Reshaping a minibinder against a beta-hydroxyacyl-ACP dehydratase

The binder covers a largely nonpolar surface on the beta-hydroxyacyl-ACP dehydratase of a Planctomycetota bacterium, where strands with exposed backbone run beside a helix. It is a 72-residue helical minibinder that lays its first and third helices on this patch. Nothing here has been measured: the structures and all changes in binding are computed predictions.

Target sequence: MAKKGIINPKDFPLDEIFMGPEEFGRFNPQRHEFLQLTNILHYDEEANLLVAHRHVEEGEWWSKGHIPGRPILPGALMVEMLAQAGSVHANLIFHFPENTFVGFAGLDSVRFRGAVDPACDIIIAGQVSGGSAARKAFRWKGQVLSMDGNILCEGEVFGMGL

Starting binder: MELTLRELTKRLFEVNLMILVYRALDENGPSEAIKAILRVLEERFDEIYEEVARKAKEEGDEEVEYILEVLN

A model of the two together, with the target as the first chain:
């Protein structure tokens, strides 16, 4: 049976936006087709929670090649979603300097649990699991969720600021 | 123009991320295609790593030297 994530996506309306890409793009360098977050929906410092949204549209650049006859969101892009969400959350928690470039030094315990067929909406949610403002370093445990709350991908990312 | 230490280090991080992603994919569903991609990425990583290490030493950049220790 499908495994449920750490939040219920129904609690986070997609049109209630905490931060759009013009704002979080100051933390994350990805642009255009490599930008893998649509909006940040929720940030709760006390709960140590970040919730983001990704709209997966039909006809995105990968859809002809992955996989012919049935477009399926590449698993690599779900890991990229974890990395981008973790970087946003770490910047909000640790207040890295404006010129910090977040590089990724590690991935642990990555599991792929479900496929994503376009068009759809998915949720990225997770928590800072370690880090240091002084070292510009963080660990983030995250999940990519279907709108029904099922885990599609999960893992822990380790990022460092340059 | 020659790339700066900062630009080279960013490239090293980008290649490293691709390696991490493809290793995770291989662990979840091994394939010869993924392994072939990893070989190419690892060769590129080594080339950039050597250049970053050389420039970091020449410039005395201890932050980049620490990053290299973590990525090694």
């Amino acid at each position: 049976m499908a495994k449920k994530g750490i939040i219920n996506p129904k609690d986070f309306p997609l049109d209630e936006i905490f931060m759009g890409p013009e704002e979080f793009g100051r933390f994350n360098p990805q642009r255009h087709e490599f930008l893998q977050l649509t909006n940040i929906l929720h940030y709760d410092e006390e709960a140590n929670l970040l919730v983001a949204h990704r709209h997966v549209e039909e006809g995105e650049w990968w859809s002809k090649g992955h996989i012919p006859g049935r477009p399926i969101l590449p698993g690599a892009l779900m890991v990229e979603m974890l990395a981008q969400a973790g970087s946003v959350h770490a910047n909000l928690i640790f207040h890295f300097p404006e010129n910090t470039f977040v590089g990724f030094a590690g991935l642990d315990s990555v599991r792929f649990r479900g496929a994503v067929d376009p068009a759809c909406d998915i949720i990225i949610a997770g928590q800072v699991s370690g880090g240091s403002a002084a070292r510009k370093a963080f660990r983030w445990k995250g999940q990519v969720l279907s709108m029904d709350g099922n885990i599609l991908c999960e893992g822990e990312v380790f990022g460092m600021g340059l | 123009m020659e790339l700066t230490l900062r630009e080279l280090t960013k490239r090293l991080f980008e290649v490293n991320l691709m390696i991490l992603v493809y290793r995770a994919l291989d662990e979840n569903g091994p394939s010869e295609a993924i392994k072939a991609i990893l070989r190419v990425l690892e060769e590129r990583f080594d080339e950039i790593y050597e250049e970053v290490a050389r420039k970091a030493k020449e410039e005395g950049d201890e932050e980049v030297e620490y990053i290299l220790e973590v990525l090694n």

Swaps are always in the binder. Each variant is built on and compared with the template, meaning the best design so far.

Variant 1. With lysine 10 to isoleucine and valine 21 to isoleucine, both in the first helix, predicted affinity increases over the starting design. Ile10 keeps the lysine's contact with target Phe101 and adds Leu162, while Ile21 sits on target Ala76 and Val79 as the valine did. More hydrocarbon against nonpolar partners plausibly helps, though either swap could be responsible. Both are carried forward.

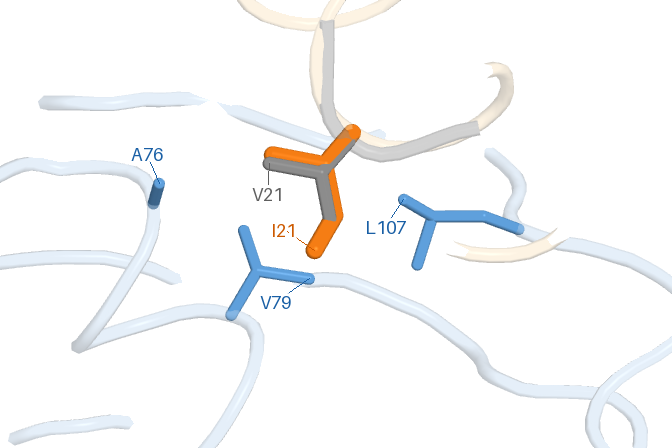
Valine 21 to isoleucine beside target Ala76, Val79 and Leu107, with the old side chain gray, the new one orange and target residues blue. Only one of the repeated predictions is pictured each time, with dashes for its possible hydrogen bonds; some don't hold up in repeat predictions, and the text doesn't count them.

Variant 2. As for arginine 6 to lysine, valine 70 to glutamate and leucine 71 to arginine, the binder is predicted to bind far worse. No reliable bound structure emerges. In the template, Arg6 hydrogen-bonds to the backbone of target Asn99 and Leu162, and the third helix rests Val70 on Phe158 and Met160 and Leu71 on Ala105. Putting charges on those nonpolar contacts is probably costly.

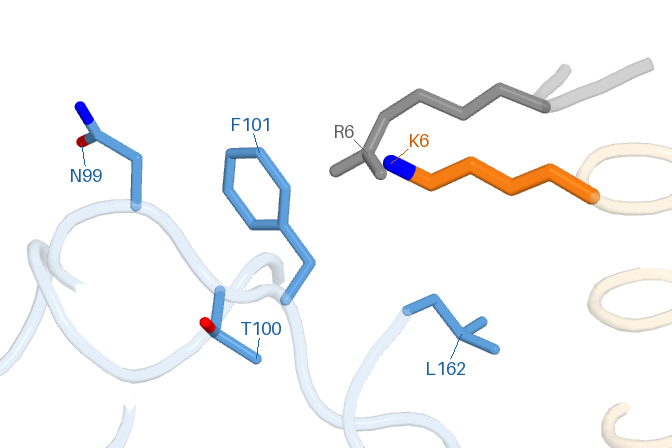
Arginine 6 to lysine near target Asn99, Phe101 and Leu162.

Variant 3. The predicted change in binding for phenylalanine 13 to tyrosine and asparagine 16 to glutamine is a decrease. Tyr13 holds target Phe101 and Gly103 but lets go of Phe104. Asn16 hydrogen-bonded to the Phe104 backbone, which the longer glutamine only grazes, and binder Arg6 stops packing against Leu162. Both swaps seem to loosen the hold on this strand.

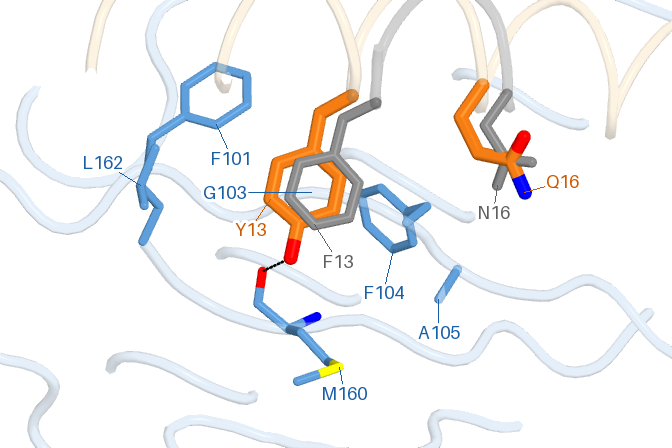
Phenylalanine 13 to tyrosine and asparagine 16 to glutamine by target Phe101, Gly103 and Phe104.

Variant 4. Under isoleucine 10 to glutamine and leucine 71 to lysine, predicted affinity goes down sharply. The binder cannot be placed with confidence. Polar groups replace hydrocarbon that touched target Phe101, Leu162 and Ala105. The starting design docked with lysine at position 10, so I suspect position 71 more.

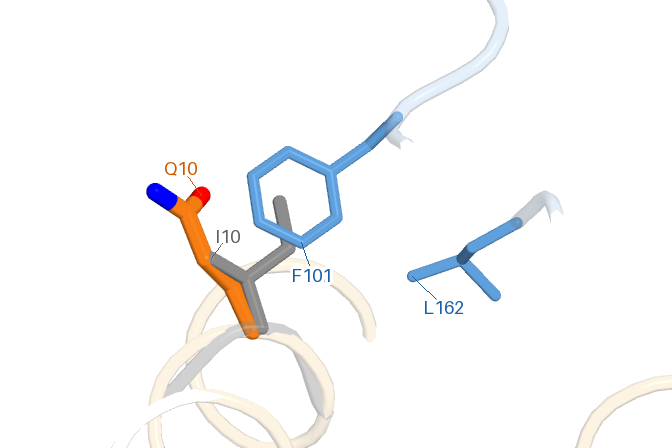
Isoleucine 10 to glutamine, overlaid on the template's pose, near target Phe101 and Leu162.

Variant 5. With arginine 6 to histidine, leucine 25 to valine and tyrosine 66 to phenylalanine, modelled affinity falls far below the template's. The docking is uncertain. Histidine may be too short for the arginine's backbone hydrogen bonds, and valine too short to reach target Phe112. Tyr66 lay against target Arg135 and Met160, and the effect of removing its hydroxyl cannot be separated out.

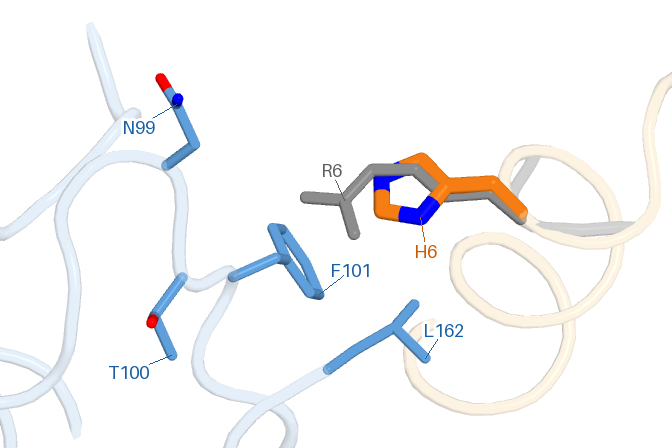
Arginine 6 to histidine near target Asn99, Phe101 and Leu162.

Variant 6. As for tyrosine 66 to lysine and leucine 71 to asparagine, expected binding ends up much worse. There is no dependable pose. The third helix gives up a ring on target Arg135 and Met160 and a leucine on Ala105. It likely needs that nonpolar surface, and lysine could also repel Arg135.

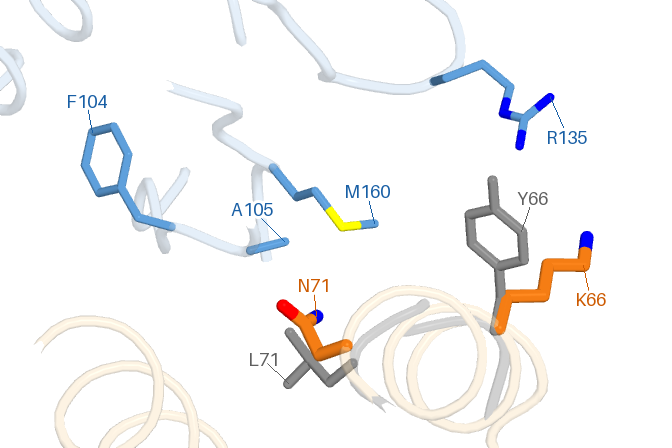
Tyrosine 66 to lysine and leucine 71 to asparagine, overlaid on the template's pose, near target Ala105, Arg135 and Met160.

Variant 7. For leucine 17 to phenylalanine and tyrosine 66 to phenylalanine, the predicted change in binding is a large increase. Leu17 touched only target Phe104, whereas the ring also reaches Val79 and Ala83, bridging strand and helix. Phe66 keeps the tyrosine's partners, and binder Phe13 gains target Met160. The new contacts suggest that position 17 fills spare room, although the swap is not tested alone. Both join the template.

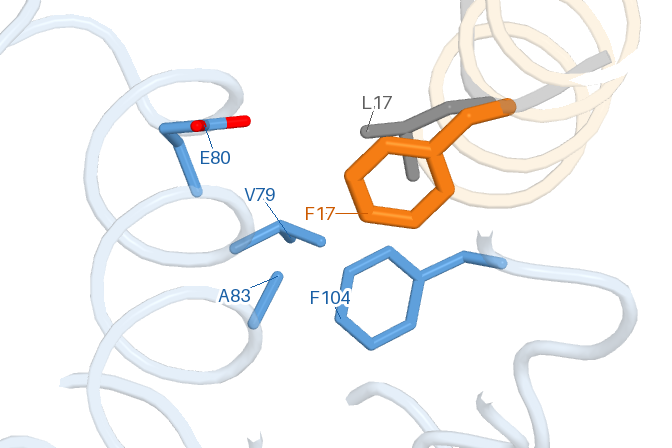
Leucine 17 to phenylalanine among target Val79, Ala83 and Phe104.

Variant 8. Under leucine 25 to methionine and leucine 71 to histidine, computed affinity drops steeply. Met25 keeps target Phe112 and adds Ala76, and His71 still touches Ala105. Elsewhere, binder Phe13 trades target Phe101 for Ala105 and Leu162, Asn16 loses its backbone hydrogen bond, and Arg6 no longer packs against Leu162. The first helix appears to sit differently, which may outweigh the added contacts.

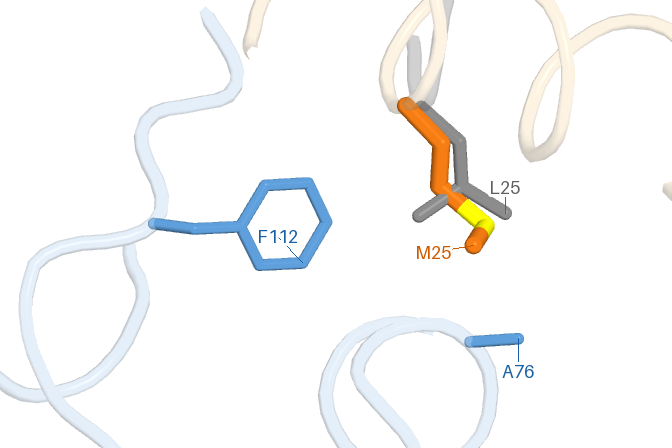
Leucine 25 to methionine beside target Ala76 and Phe112.

Variant 9. With phenylalanine 17 to tyrosine and asparagine 28 to phenylalanine, predicted affinity decreases greatly. Tyr17 hydrogen-bonds to target Glu80 and keeps Phe104 but leaves Val79 and Ala83, and binder Ile21 also loses Val79. Phe28 touches target Phe112 without the asparagine's backbone hydrogen bonds to Val110 and Phe112. The new polar bond seems a poor trade for the lost packing.

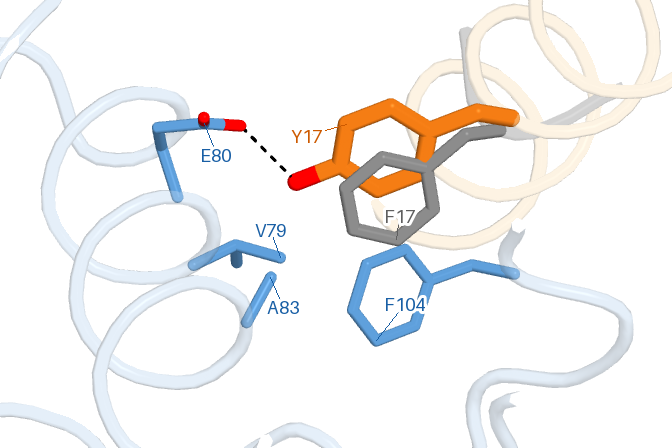
Phenylalanine 17 to tyrosine among target Val79, Glu80, Ala83 and Phe104.

Variant 10. As for glutamate 14 to histidine and aspartate 26 to tyrosine, the binder is expected to bind about as well as before. His14 leans on target Phe101, which the glutamate only brushed, and position 26 makes no lasting target contact either way. Both look peripheral, and neither swap is kept.

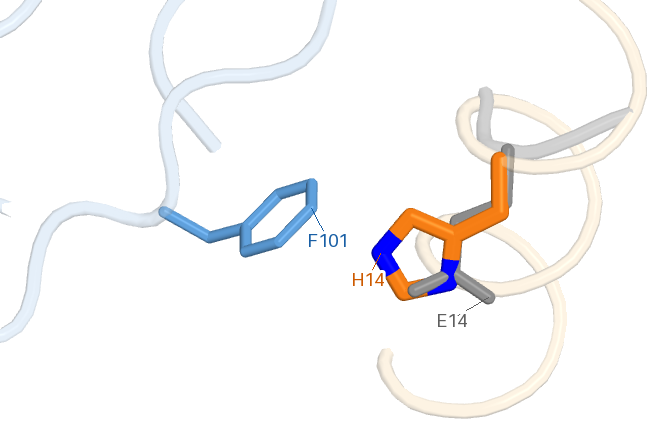
Glutamate 14 to histidine beside target Phe101.

Variant 11. The modelled change in binding for isoleucine 21 to methionine, glutamate 63 to proline and leucine 71 to tyrosine is a large decrease. No trustworthy complex results. Proline removes the salt bridge to target Lys136 and may distort the third helix. Methionine and tyrosine may also fit poorly where their predecessors met target Ala76, Val79 and Ala105.

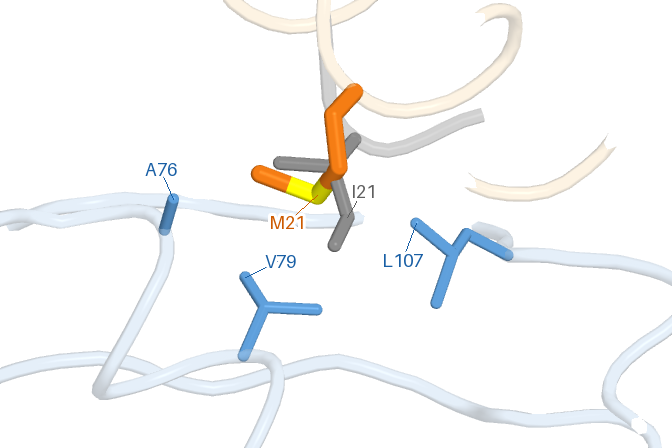
Isoleucine 21 to methionine near target Ala76, Val79 and Leu107.

Variant 12. Under phenylalanine 13 to tyrosine and glutamate 14 to aspartate, predicted affinity goes down a long way. Asp14, like the glutamate, hardly meets target Phe101. Tyr13 keeps Phe101, Gly103 and Phe104 but loses Met160, and binder Arg6 stops packing against Leu162, as in variant 3. The repetition suggests that a hydroxyl suits this nonpolar spot poorly.

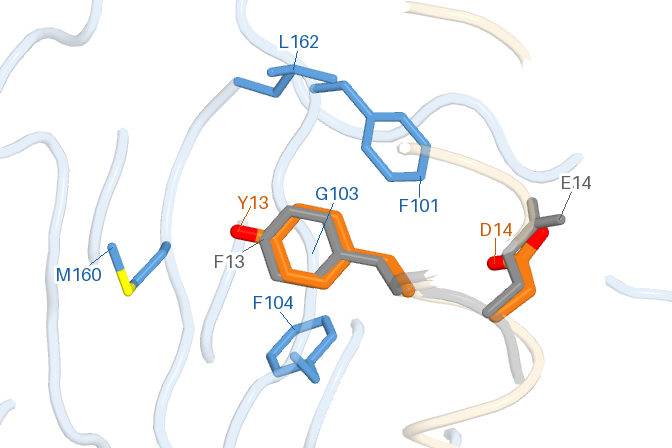
Phenylalanine 13 to tyrosine and glutamate 14 to aspartate near target Phe101, Phe104 and Met160.

Variant 13. With phenylalanine 13 to isoleucine and phenylalanine 17 to leucine, computed affinity is far lower than the template's. The binding mode is unresolved. Both rings that met target Phe104 give way to smaller side chains, so greasiness alone is apparently not enough in the middle of the interface.

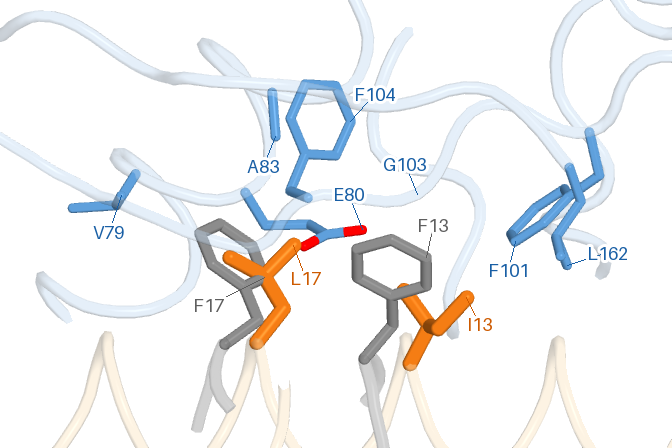
Phenylalanine 13 to isoleucine and phenylalanine 17 to leucine near target Val79, Phe101 and Phe104.

Variant 14. As for asparagine 28 to serine and glutamate 63 to tyrosine, predicted binding ends up about the same. Ser28 touches target Phe112 but drops the backbone hydrogen bonds. Tyr63 exchanges the Lys136 salt bridge for hydrogen bonds to the backbone of target Arg135 and Gly161. Binder Leu20 loses Ala105, and Phe66 loses Arg135. Gains and losses may cancel, and the template stays.

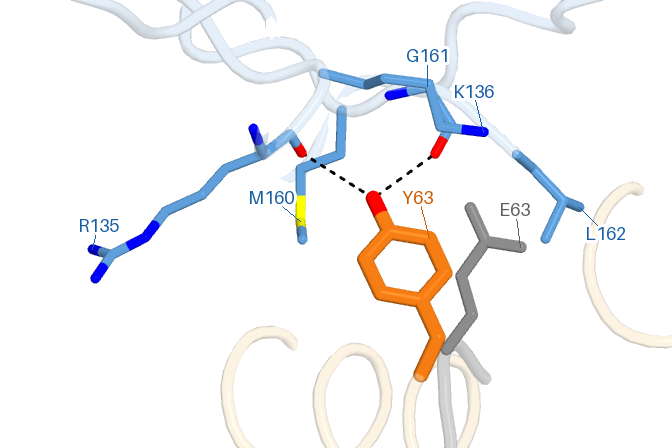
Glutamate 63 to tyrosine near target Arg135, Lys136 and Gly161.

Variant 15. For phenylalanine 17 to isoleucine and leucine 20 to isoleucine, the expected change in binding is a steep decrease. The binder finds no convincing placement. Position 17 loses its bridging ring, and isoleucine, branching nearer the backbone, may not lie along target Ala105, Gly106 and Leu107 as Leu20 does.

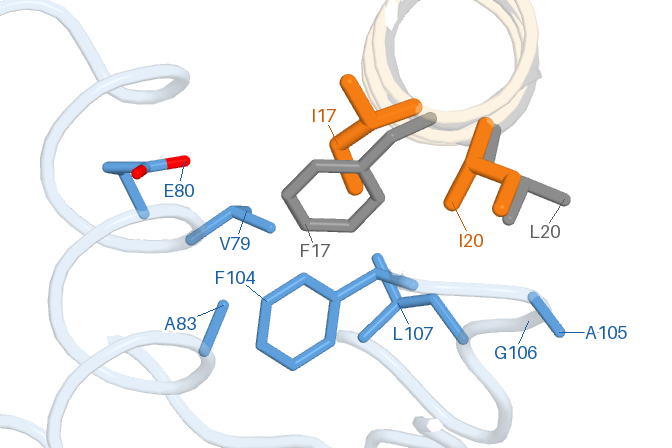
Phenylalanine 17 to isoleucine and leucine 20 to isoleucine near target Val79, Phe104 and Leu107.

Variant 16. Under arginine 6 to glutamine, asparagine 28 to alanine and phenylalanine 66 to histidine, modelled affinity goes down. Gln6 loses the backbone hydrogen bonds and just skims target Leu162. Ala28 keeps only its packing against Phe112, His66 leaves Arg135 and scarcely reaches Met160, and binder Leu20 loses Ala105. Several weakened contacts probably add up.

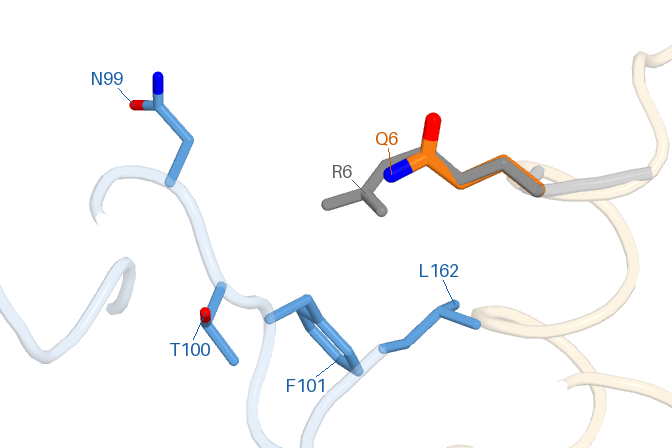
Arginine 6 to glutamine near target Asn99, Phe101 and Leu162.

Variant 17. With glutamate 14 to glutamine, phenylalanine 17 to leucine and alanine 24 to lysine, predicted affinity falls far short of the template's. The pose is too uncertain to read. Position 14 had little contact to lose, so likelier causes are the missing ring at 17 and a long, charged chain where Ala24 sat against target Val110.

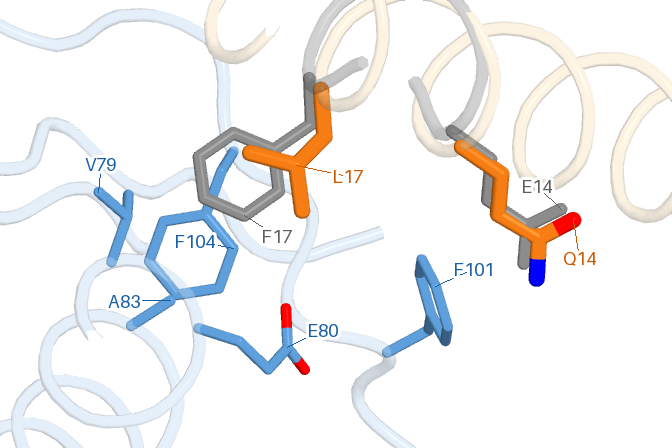
Phenylalanine 17 to leucine and glutamate 14 to glutamine near target Val79, Phe101 and Phe104.

Variant 18. As for glycine 29 to glutamate, glutamate 47 to arginine and glutamate 50 to alanine, the binder is predicted to bind better. Position 29 lies in a loop and the others in the second helix, and none steadily touches the target before or after. Binder Asn28 even loses its backbone hydrogen bonds, so the contacts do not explain the gain. All three swaps are kept.

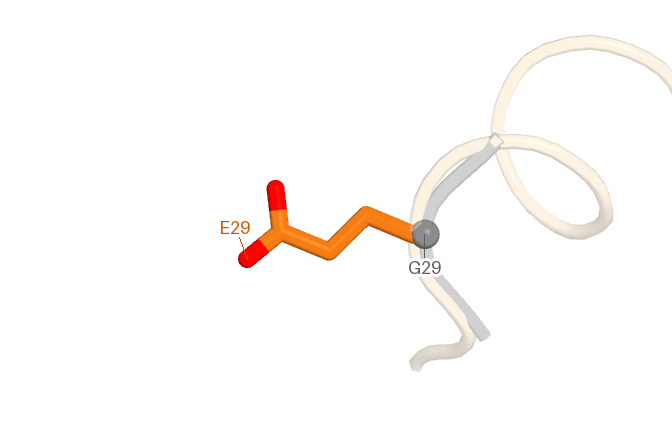
Glycine 29 to glutamate, with no target residue close enough to draw.

The best design overall is variant 18, which also carries the swaps from variants 1 and 7. Its interface is confidently modelled, and it is predicted to bind far better than the starting design.

Final binder: MELTLRELTIRLFEVNFMILIYRALDENEPSEAIKAILRVLEERFDRIYAEVARKAKEEGDEEVEFILEVLN

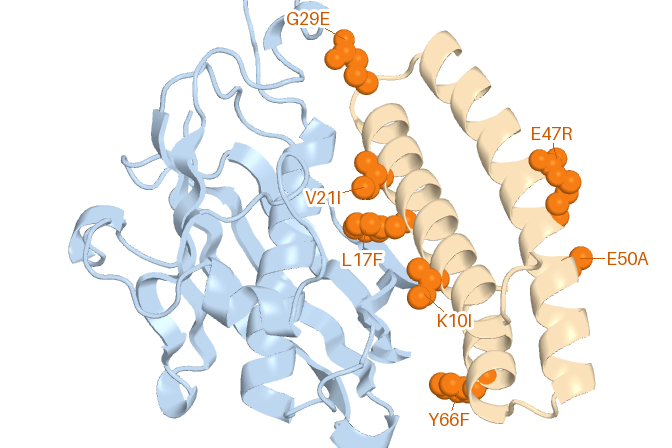
The final complex, with the target pale blue, the binder pale orange and side chains that differ from the start as orange spheres.

Most swaps came in groups, so the lessons are inferences. The predictions favor a nonpolar stripe along the binder's first helix, centered on phenylalanine at 13, over target Phe101 to Phe104, and at 17, between Phe104 and the target helix. Around these they favor isoleucine at 10 and 21, leucine at 20 and 25, and a small residue at 24, with Arg6 and Asn16 bonding to exposed target backbone. On the third helix they favor Phe66 and Val70 over target Met160, and Leu71 on Ala105.

Binder positions 14, 26, 28 and 63 look more forgiving. The predictions argue against adding hydroxyls to the rings at 13 and 17, shrinking those rings, replacing Arg6, or putting polar or charged side chains at 66, 70 and especially 71.